Engineer: The target is a muconolactone isomerase domain-containing protein from Nitrososphaeria.

Target sequence: MLYLITGEWIEDPTVSLQEYATLWDQMVRPSLETLSNTADEKKTGGVFAGQRAGVLILDVSSHEEVGRFLGSLPFFGRIKWNVTPLQSYRSAIERDSKALGGKG

Starting minibinder: SRVSLAEAARRLRRSMRRVARAAGASEDDADKVVDELADSIRRRHGESVRPEDRAAVLAKFFELLKKYFPDNPALYGYFYEPYRPFLREIVRQ

Co-folded model of the target and the binder:
């Protein structure tokens, strides 16, 4: 099953550059390394250019597996997540064709 | 009427226990993180922290998280949330 996942880093304007360097080393970079290993070869995600936000299409068996994957990331608690299940185009065609008397 | 380091640490401990309990992780180890952090701050900085020393305090916090929660890196962001107001309470103007 396919899930569209977006995430946005929760900004804190009181964090200094030196503090952010620590957050980068300890939470952000390790999380992005895992996402890179998951998505870059398959071209199923990336960071929005110039932003602290990104997208991932994840192919897993259930929404529980989405939760486990995202929850394994060190920065999980600092990202505003959105998860949307995807239906295939074929399934949408078949459903609507059936509802409309199927002309095929 | 400023919040003392001891009072700020007590508030942090309460919140970090709550995070650990919600995650099924050790509340005792969360206590050790807070106690060792507060002790380190008192020894190195006194009862308050200069703005330029915030990065050193944060680095120590993550050092302690790795010491007591080495297998739970997903919790670090959740523990960081109560750390933020704790630091704000103890930073000098």
């Amino acid at each position: 099953m396919l899930y569209l996942i977006t995430g946005e880093w929760i900004e804190d304007p009181t964090v200094s550059l030196q503090e952010y360097a620590t957050l980068w080393d300890q939470m952000v970079r390790p999380s992005l390394e895992t996402l890179s290993n998951t998505a870059d070869e398959k071209k199923t995600g990336g960071v929005f250019a110039g932003q602290r936000a990104g997208v991932l299409i994840l192919d897993v068996s259930s929404h529980e597996e989405v939760g486990r994957f995202l929850g394994s990331l060190p920065f999980f608690g600092r990202i505003k997540w959105n998860v949307t299940p995807l239906q295939s185009y074929r399934s949408a065609i078949e459903r609507d064709s059936k509802a409309l008397g199927g002309k095929g | 009427s400023r919040v003392s380091l001891a009072e700020a640490a007590r508030r942090l401990r309460r919140s970090m226990r709550r995070v650990a309990r919600a995650a099924g992780a050790s509340e005792d180890d969360a206590d050790k993180v807070v106690d060792e952090l507060a002790d380190s701050i008192r020894r190195r900085h006194g009862e308050s922290v200069r703005p330029e020393d915030r990065a050193a305090v944060l680095a120590k916090f993550f050092e302690l998280l790795k010491k007591y929660f080495p297998d739970n890196p997903a919790l670090y962001g959740y523990f960081y949330e109560p750390y933020r107001p704790f630091l704000r309470e103890i930073v000098r103007q």

Analyst: Every structure and outcome here is inferred from a computer model, not measured.

Engineer: Suppose we put Y78H and R84L into the binder. Would that be a predicted upgrade for binding?

Analyst: Yes, an upgrade, and both carry forward. Binder H78 rests against target F76, as the tyrosine did. Binder R84 formed a salt bridge with target D12 but sat near the positive target R78; leucine only grazes them. Relieving that repulsion may outweigh losing the bridge, though either mutation could be responsible.

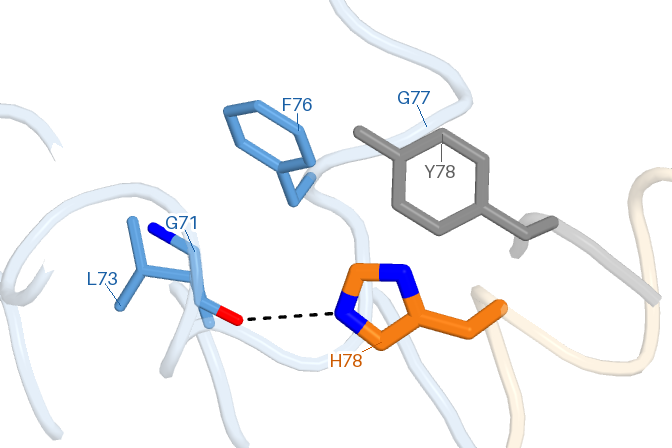
Y78H near target F76 and G77, with the old side chain gray, the new one orange and target residues blue. In every panel, a dashed line is a polar contact in that particular model; a bond that most other predictions lack is treated as absent in the text.

Engineer: Is K66E with Y80L predicted to bind more tightly or more loosely than the best design so far?

Analyst: Far more loosely, with no reliable placement on the target. Binder K66 only brushed target Q26, whereas Y80 lay against target L23, M27 and R78. Leucine may cover that largely greasy patch less well than a ring.

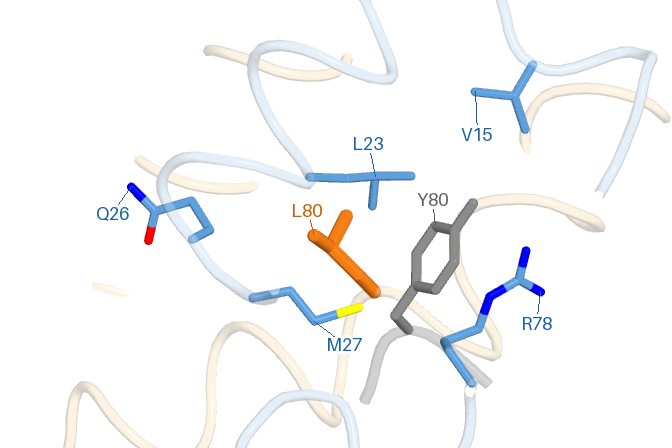
Y80L near target L23, M27 and R78.

Engineer: How would you classify the expected effect of F62I, H78S and L87V on affinity?

Analyst: Strongly affinity-reducing, and the model cannot settle on a complex. Binder F62 spanned target T22, L23, Q26 and M27, H78 met target F76, and L87 skimmed target E19. All the replacements are smaller, so lost surface contact is plausible.

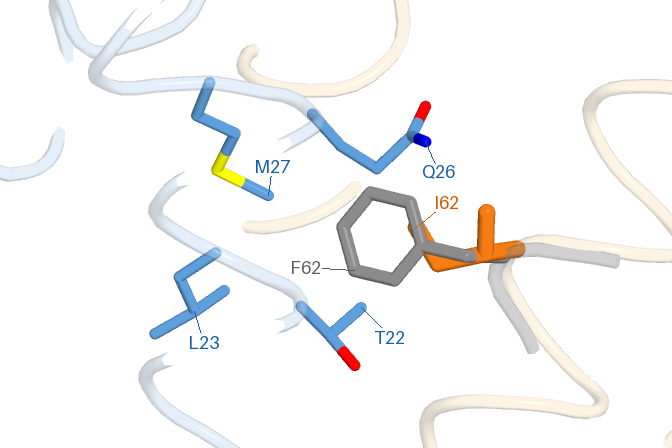
F62I near target T22, L23, Q26 and M27.

Engineer: What do A59K and E81N do to predicted binding strength?

Analyst: It is essentially unaffected, so neither is kept. Binder K59 just reaches target T22. N81 trades glutamate's salt bridge with target R78 for hydrogen bonds to that arginine and the target G77 backbone, apparently an even exchange.

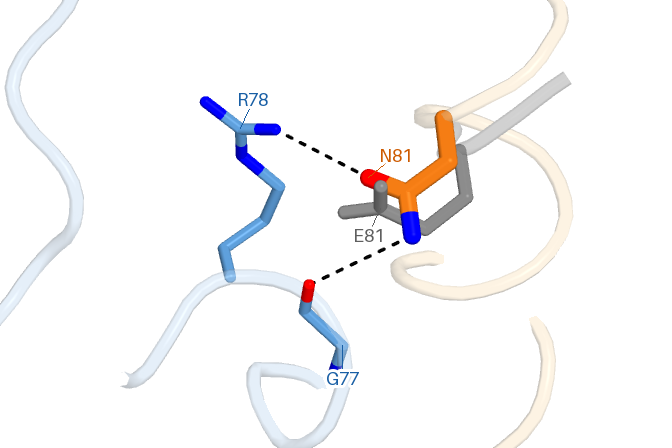
E81N near target G77 and R78.

Engineer: Is that pair plus A74G predicted to bind worse than the best design so far?

Analyst: No, better, and all three are kept. The pair alone was neutral, so A74G makes the difference in this setting. Alanine pressed on target S72; glycine lightly skirts the target's G71 to F76 stretch. Removing the methyl may let the binder's fourth helix settle closer: its P73, Y76 and H78 gain contact with target P74, M27 and G77, respectively.

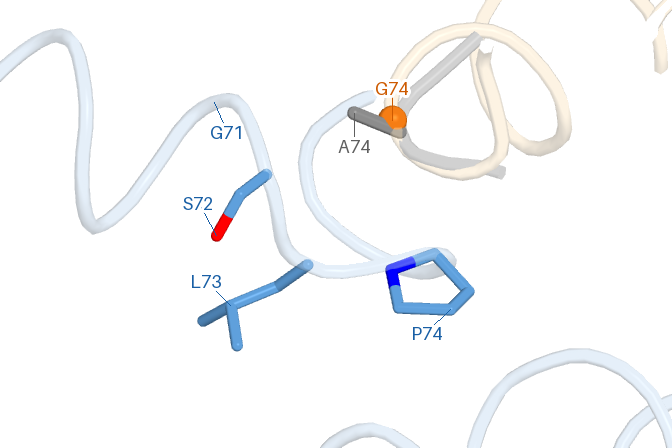
A74G near target G71 to P74, with the old binder laid onto the new pose.

Engineer: Would you expect F62L, G74Y, Y76F and L84I to destabilise the complex?

Analyst: Yes, severely; no dependable arrangement emerges. Tyrosine may crowd the target loop beside binder G74. But binder F62 and Y76 both touched target M27, and L84 lay near target D12, so the cause could be shared.

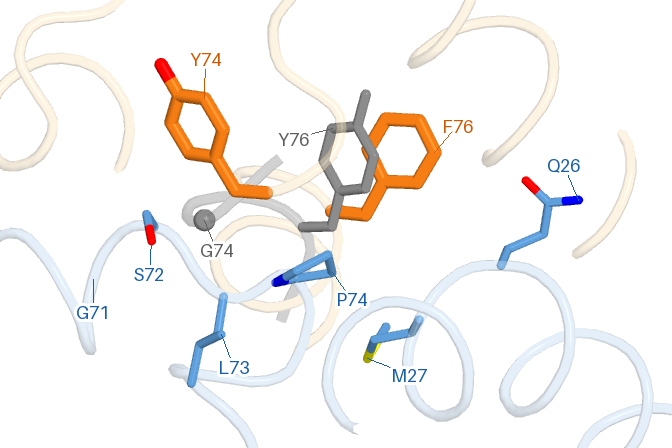
G74Y and Y76F near target M27 and G71 to P74.

Engineer: Would R54E, L58F, K66I and G74T be an upgrade in the model?

Analyst: No, a large downgrade, without a credible docking. Binder R54 formed a salt bridge with target E19, which glutamate should repel. Larger side chains may also fit poorly where binder L58 met target E19, T22 and L23, and where G74 adjoined the target loop.

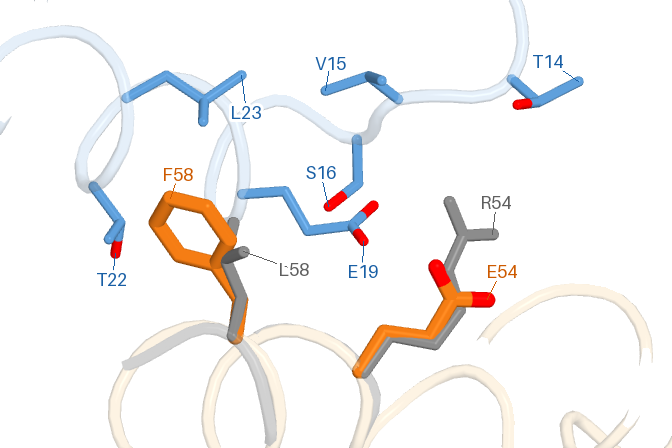
L58F and R54E near target E19, T22 and L23, with the mutant laid onto the earlier design's pose.

Engineer: Should L58A, F62A and G77R bind more tightly or more loosely?

Analyst: Far more loosely, by prediction, and the placement is uncertain. The alanines strip away much of the hydrophobic cover over target T22 and L23. Binder G77 shared a backbone hydrogen bond with target P74, an approach that may leave no room for arginine.

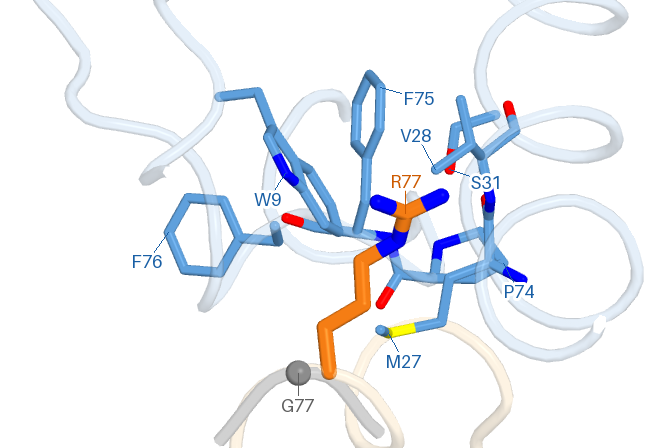
G77R near target M27, P74 and F76, with the mutant laid onto the earlier design's pose.

Engineer: Classify E52R, R54Y and F62L by predicted affinity.

Analyst: Neutral, and not kept. Binder Y54 still touches target E19 but loses the salt bridge and a hydrogen bond to the target T14 backbone. L62 retains only target T22 and Q26, while R52 grazes target Q18. New contacts from binder A55 to target E19, and L84 to target D12 and V15, may compensate.

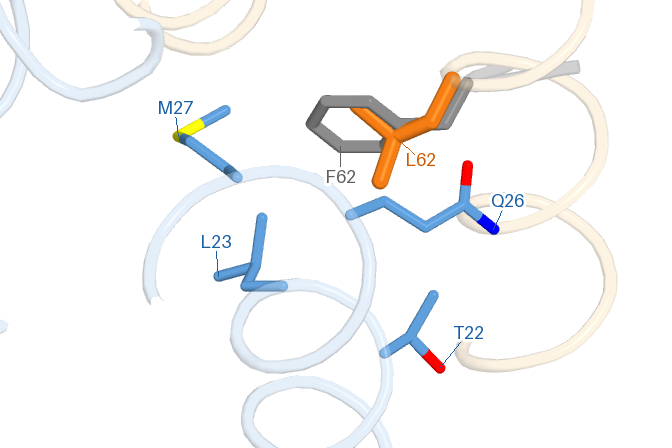
F62L near target T22, L23, Q26 and M27.

Engineer: How do L58I, K59S, K66V and Y76H affect computed binding strength?

Analyst: It drops sharply, leaving no trustworthy complex. Binder L58 and K59 both leaned on target T22, and Y76 on target M27. Isoleucine and valine branch near the backbone and suit helices less well, which might disturb the binder's third helix.

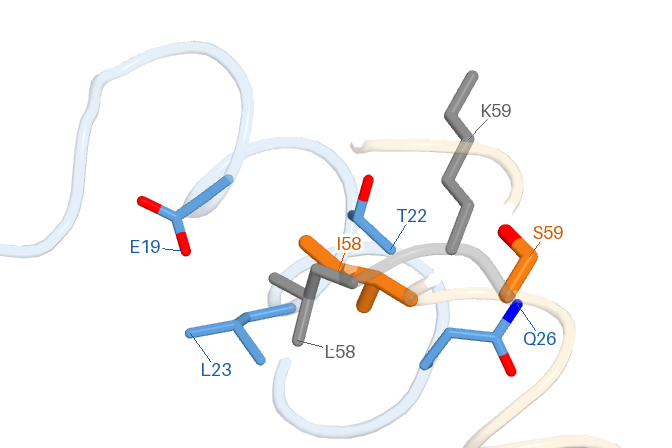
L58I and K59S near target E19, T22, L23 and Q26.

Engineer: Is the L58I, F62L and Y80R mutant predicted to be worse?

Analyst: Yes, much worse, with no clear binding mode. All three original side chains touched target L23. F62L was tolerated earlier, so suspicion falls on L58I and on Y80R, which would bring positive charge onto a greasy patch beside target R78.

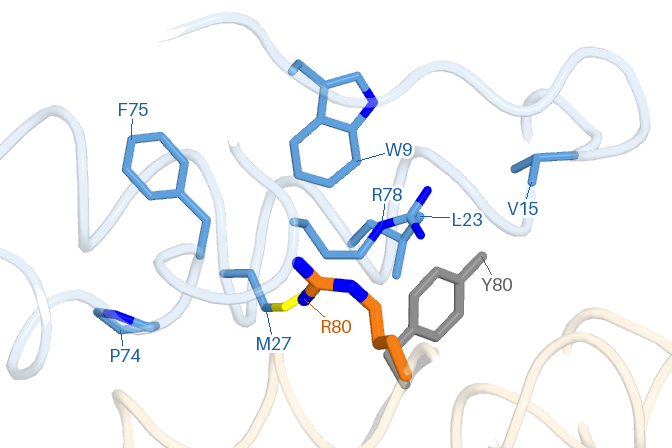
Y80R near target L23, M27 and R78, with the mutant laid onto the earlier design's pose.

Engineer: Would you expect D31S, R50P, Y80F and L87I to destabilise the complex?

Analyst: No, it is likely stabilised, and this becomes the best design so far. Binder F80 keeps tyrosine's contacts with target L23, M27 and R78, without a hydroxyl that may be costly to bury. Binder L84 now rests on target D12, and R88 on target T14. S31, P50 and I87 make no lasting target contact, but could help indirectly.

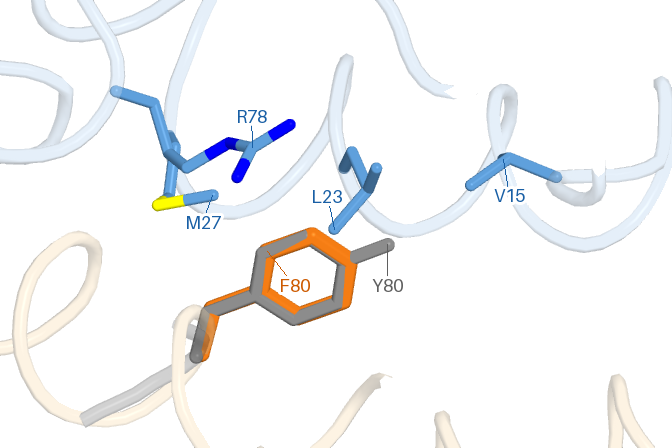
Y80F near target V15, L23, M27 and R78.

Engineer: Suppose we swap in Y76F and L84M. A predicted upgrade?

Analyst: No, a steep downgrade, and the model cannot place the binder reliably. Binder Y76 lay against target M27, and L84 against target D12. Both swaps are conservative, and those contacts don't explain so large a loss.

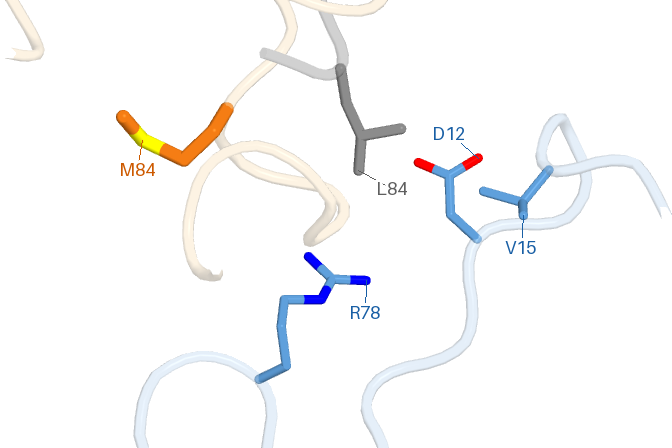
L84M near target D12, V15 and R78, with the mutant laid onto the earlier design's pose.

Engineer: Does the model have P73I with F80L binding more tightly or more loosely?

Analyst: Much more loosely. Binder I73 still meets target P74, and L80 keeps the ring's partners, but binder Y76 loses target M27. Leucine may fill the patch less fully, or proline may help shape the start of the binder's fourth helix.

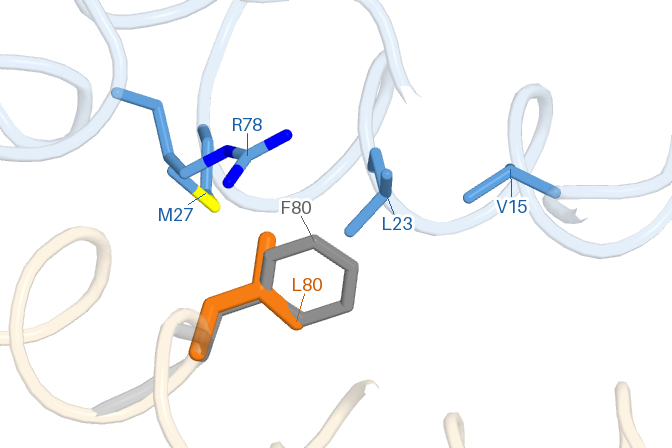
F80L near target V15, L23, M27 and R78.

Engineer: Where do R54Y, L58A, K66H and F80H fall for predicted affinity?

Analyst: Strongly affinity-reducing. Binder Y54 lacks the salt bridge to target E19, and A58 reaches only target T22. H80 hydrogen-bonds to target R78 but loses target M27, as does binder Y76. The polar gain seems unable to replace the lost hydrophobic contact.

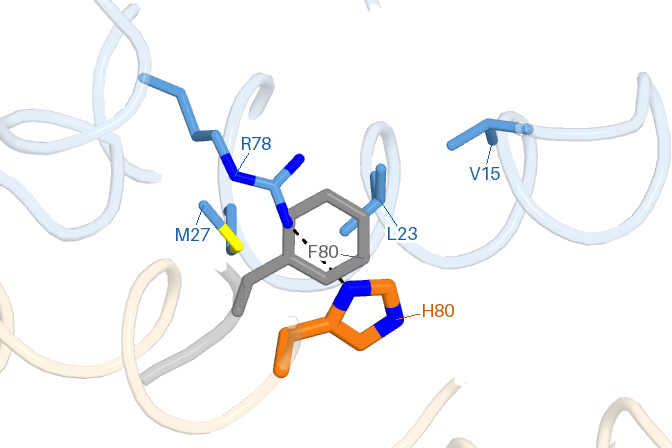
F80H near target V15, L23, M27 and R78.

Engineer: What is the predicted impact of L58Q, P73G, G74A and R88M?

Analyst: Binding strength falls greatly, and no convincing complex forms. Glutamine puts a polar group where binder L58 met target L23, and methionine cannot keep binder R88's salt bridge with target D12. G74A undoes an earlier gain, while P73G removes the ring that touched target P74.

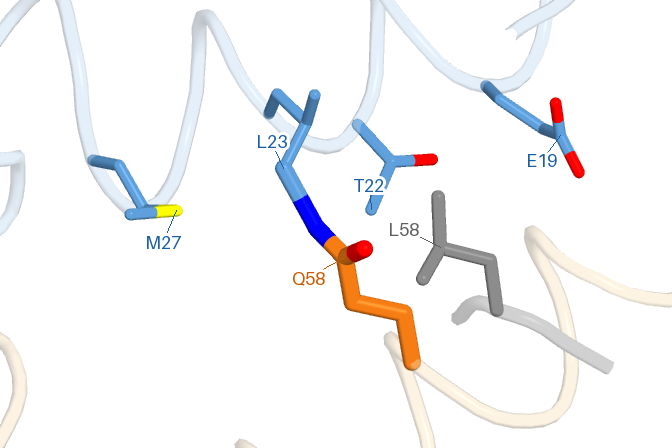
L58Q near target E19, T22, L23 and M27.

Engineer: Is the S40D, D71K and P82A mutant expected to bind worse?

Analyst: No, about equally, and it is not kept. None of these binder positions has a persistent target contact, before or after. Binder R88 slips off target T14 at no evident cost.

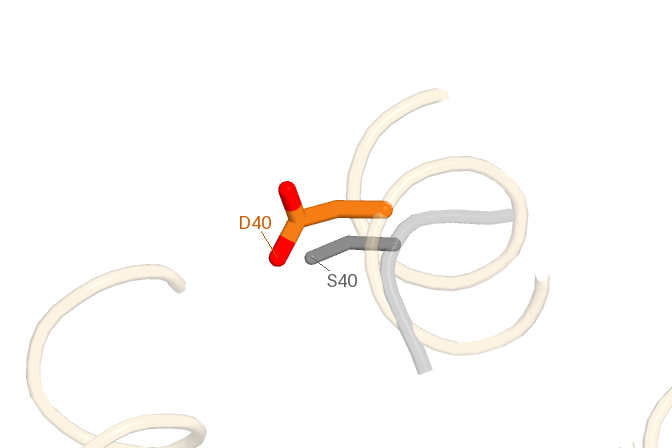
S40D, with no target residue close enough to draw.

Engineer: Would you expect K59R, K66R and L84R to destabilise the complex?

Analyst: Yes, it is likely destabilised. Binder R59 stays on target T22, and R66 gains a hydrogen bond to target Q26. R84 recovers its salt bridge with target D12, but again sits near target R78. That repulsion would fit the earlier gain when R84L came in.

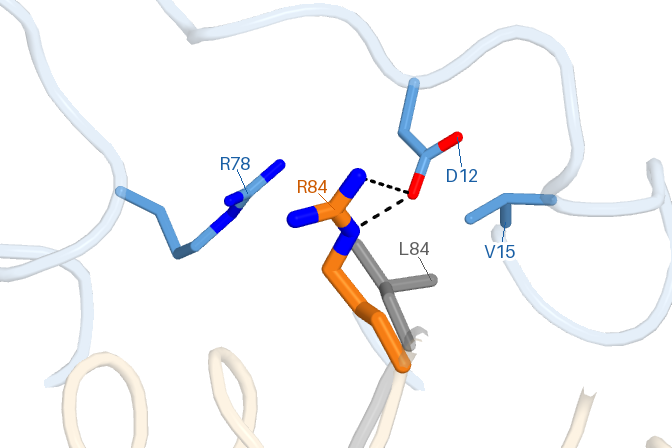
L84R near target D12, V15 and R78.

Engineer: Would P50R, D53G, F80Y and N81S be a predicted upgrade?

Analyst: No, a downgrade. Binder S81 keeps the hydrogen bond to target R78 but loses the one to the target G77 backbone, perhaps because serine is shorter. Y80 restores the hydroxyl with the same partners, and binder L84 loses target D12. R50 and G53 stay clear of the target, though glycine could loosen the helix.

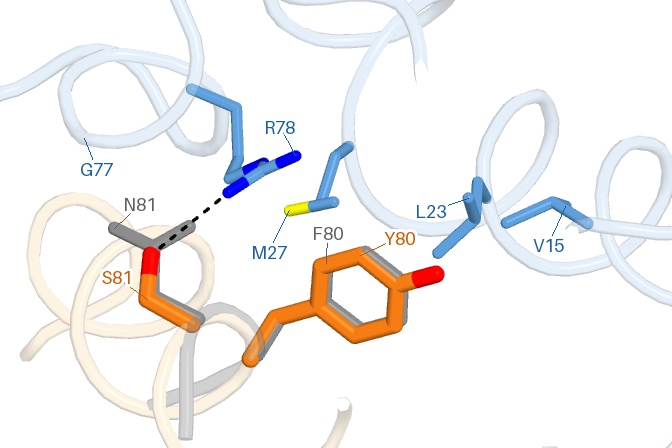
F80Y and N81S near target L23, M27, G77 and R78.

Engineer: Which design is best overall?

Analyst: The one carrying D31S, R50P, A59K, A74G, Y78H, Y80F, E81N, R84L and L87I. It has a confidently modelled interface and is predicted to bind far better than the start.

Final sequence: SRVSLAEAARRLRRSMRRVARAAGASEDDASKVVDELADSIRRRHGESVPPEDRAAVLKKFFELLKKYFPDNPGLYGHFFNPYLPFIREIVRQ

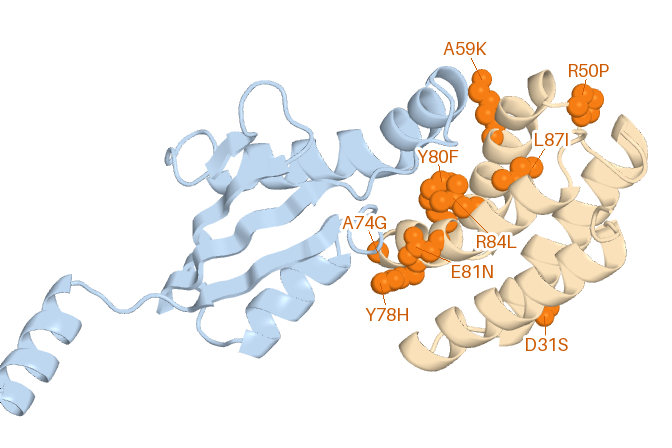
The final complex, with the target pale blue, the binder pale orange and side chains that differ from the start as orange spheres.

Engineer: What does this target want from a binder?

Analyst: The predictions favor hydrophobic cover over target T22, L23 and M27, supplied by binder L58, F62, Y76 and F80. Position 80 does best with phenylalanine or tyrosine, and 62 can tolerate leucine. Every mutant altering L58 or Y76 fared far worse, though neither was changed alone.

Along the target's P74 to R78 loop, they favor a close fit: glycine at binder 74 and 77, rings at 73 and 78, and asparagine's hydrogen bonds at 81. At the edge, binder R54 and R88 pair with target E19 and D12, though the R54 bridge appears replaceable.

They argue against bulk beside that loop, smaller side chains at binder 58 or 80, and positive charge at binder 80 or 84, next to target R78.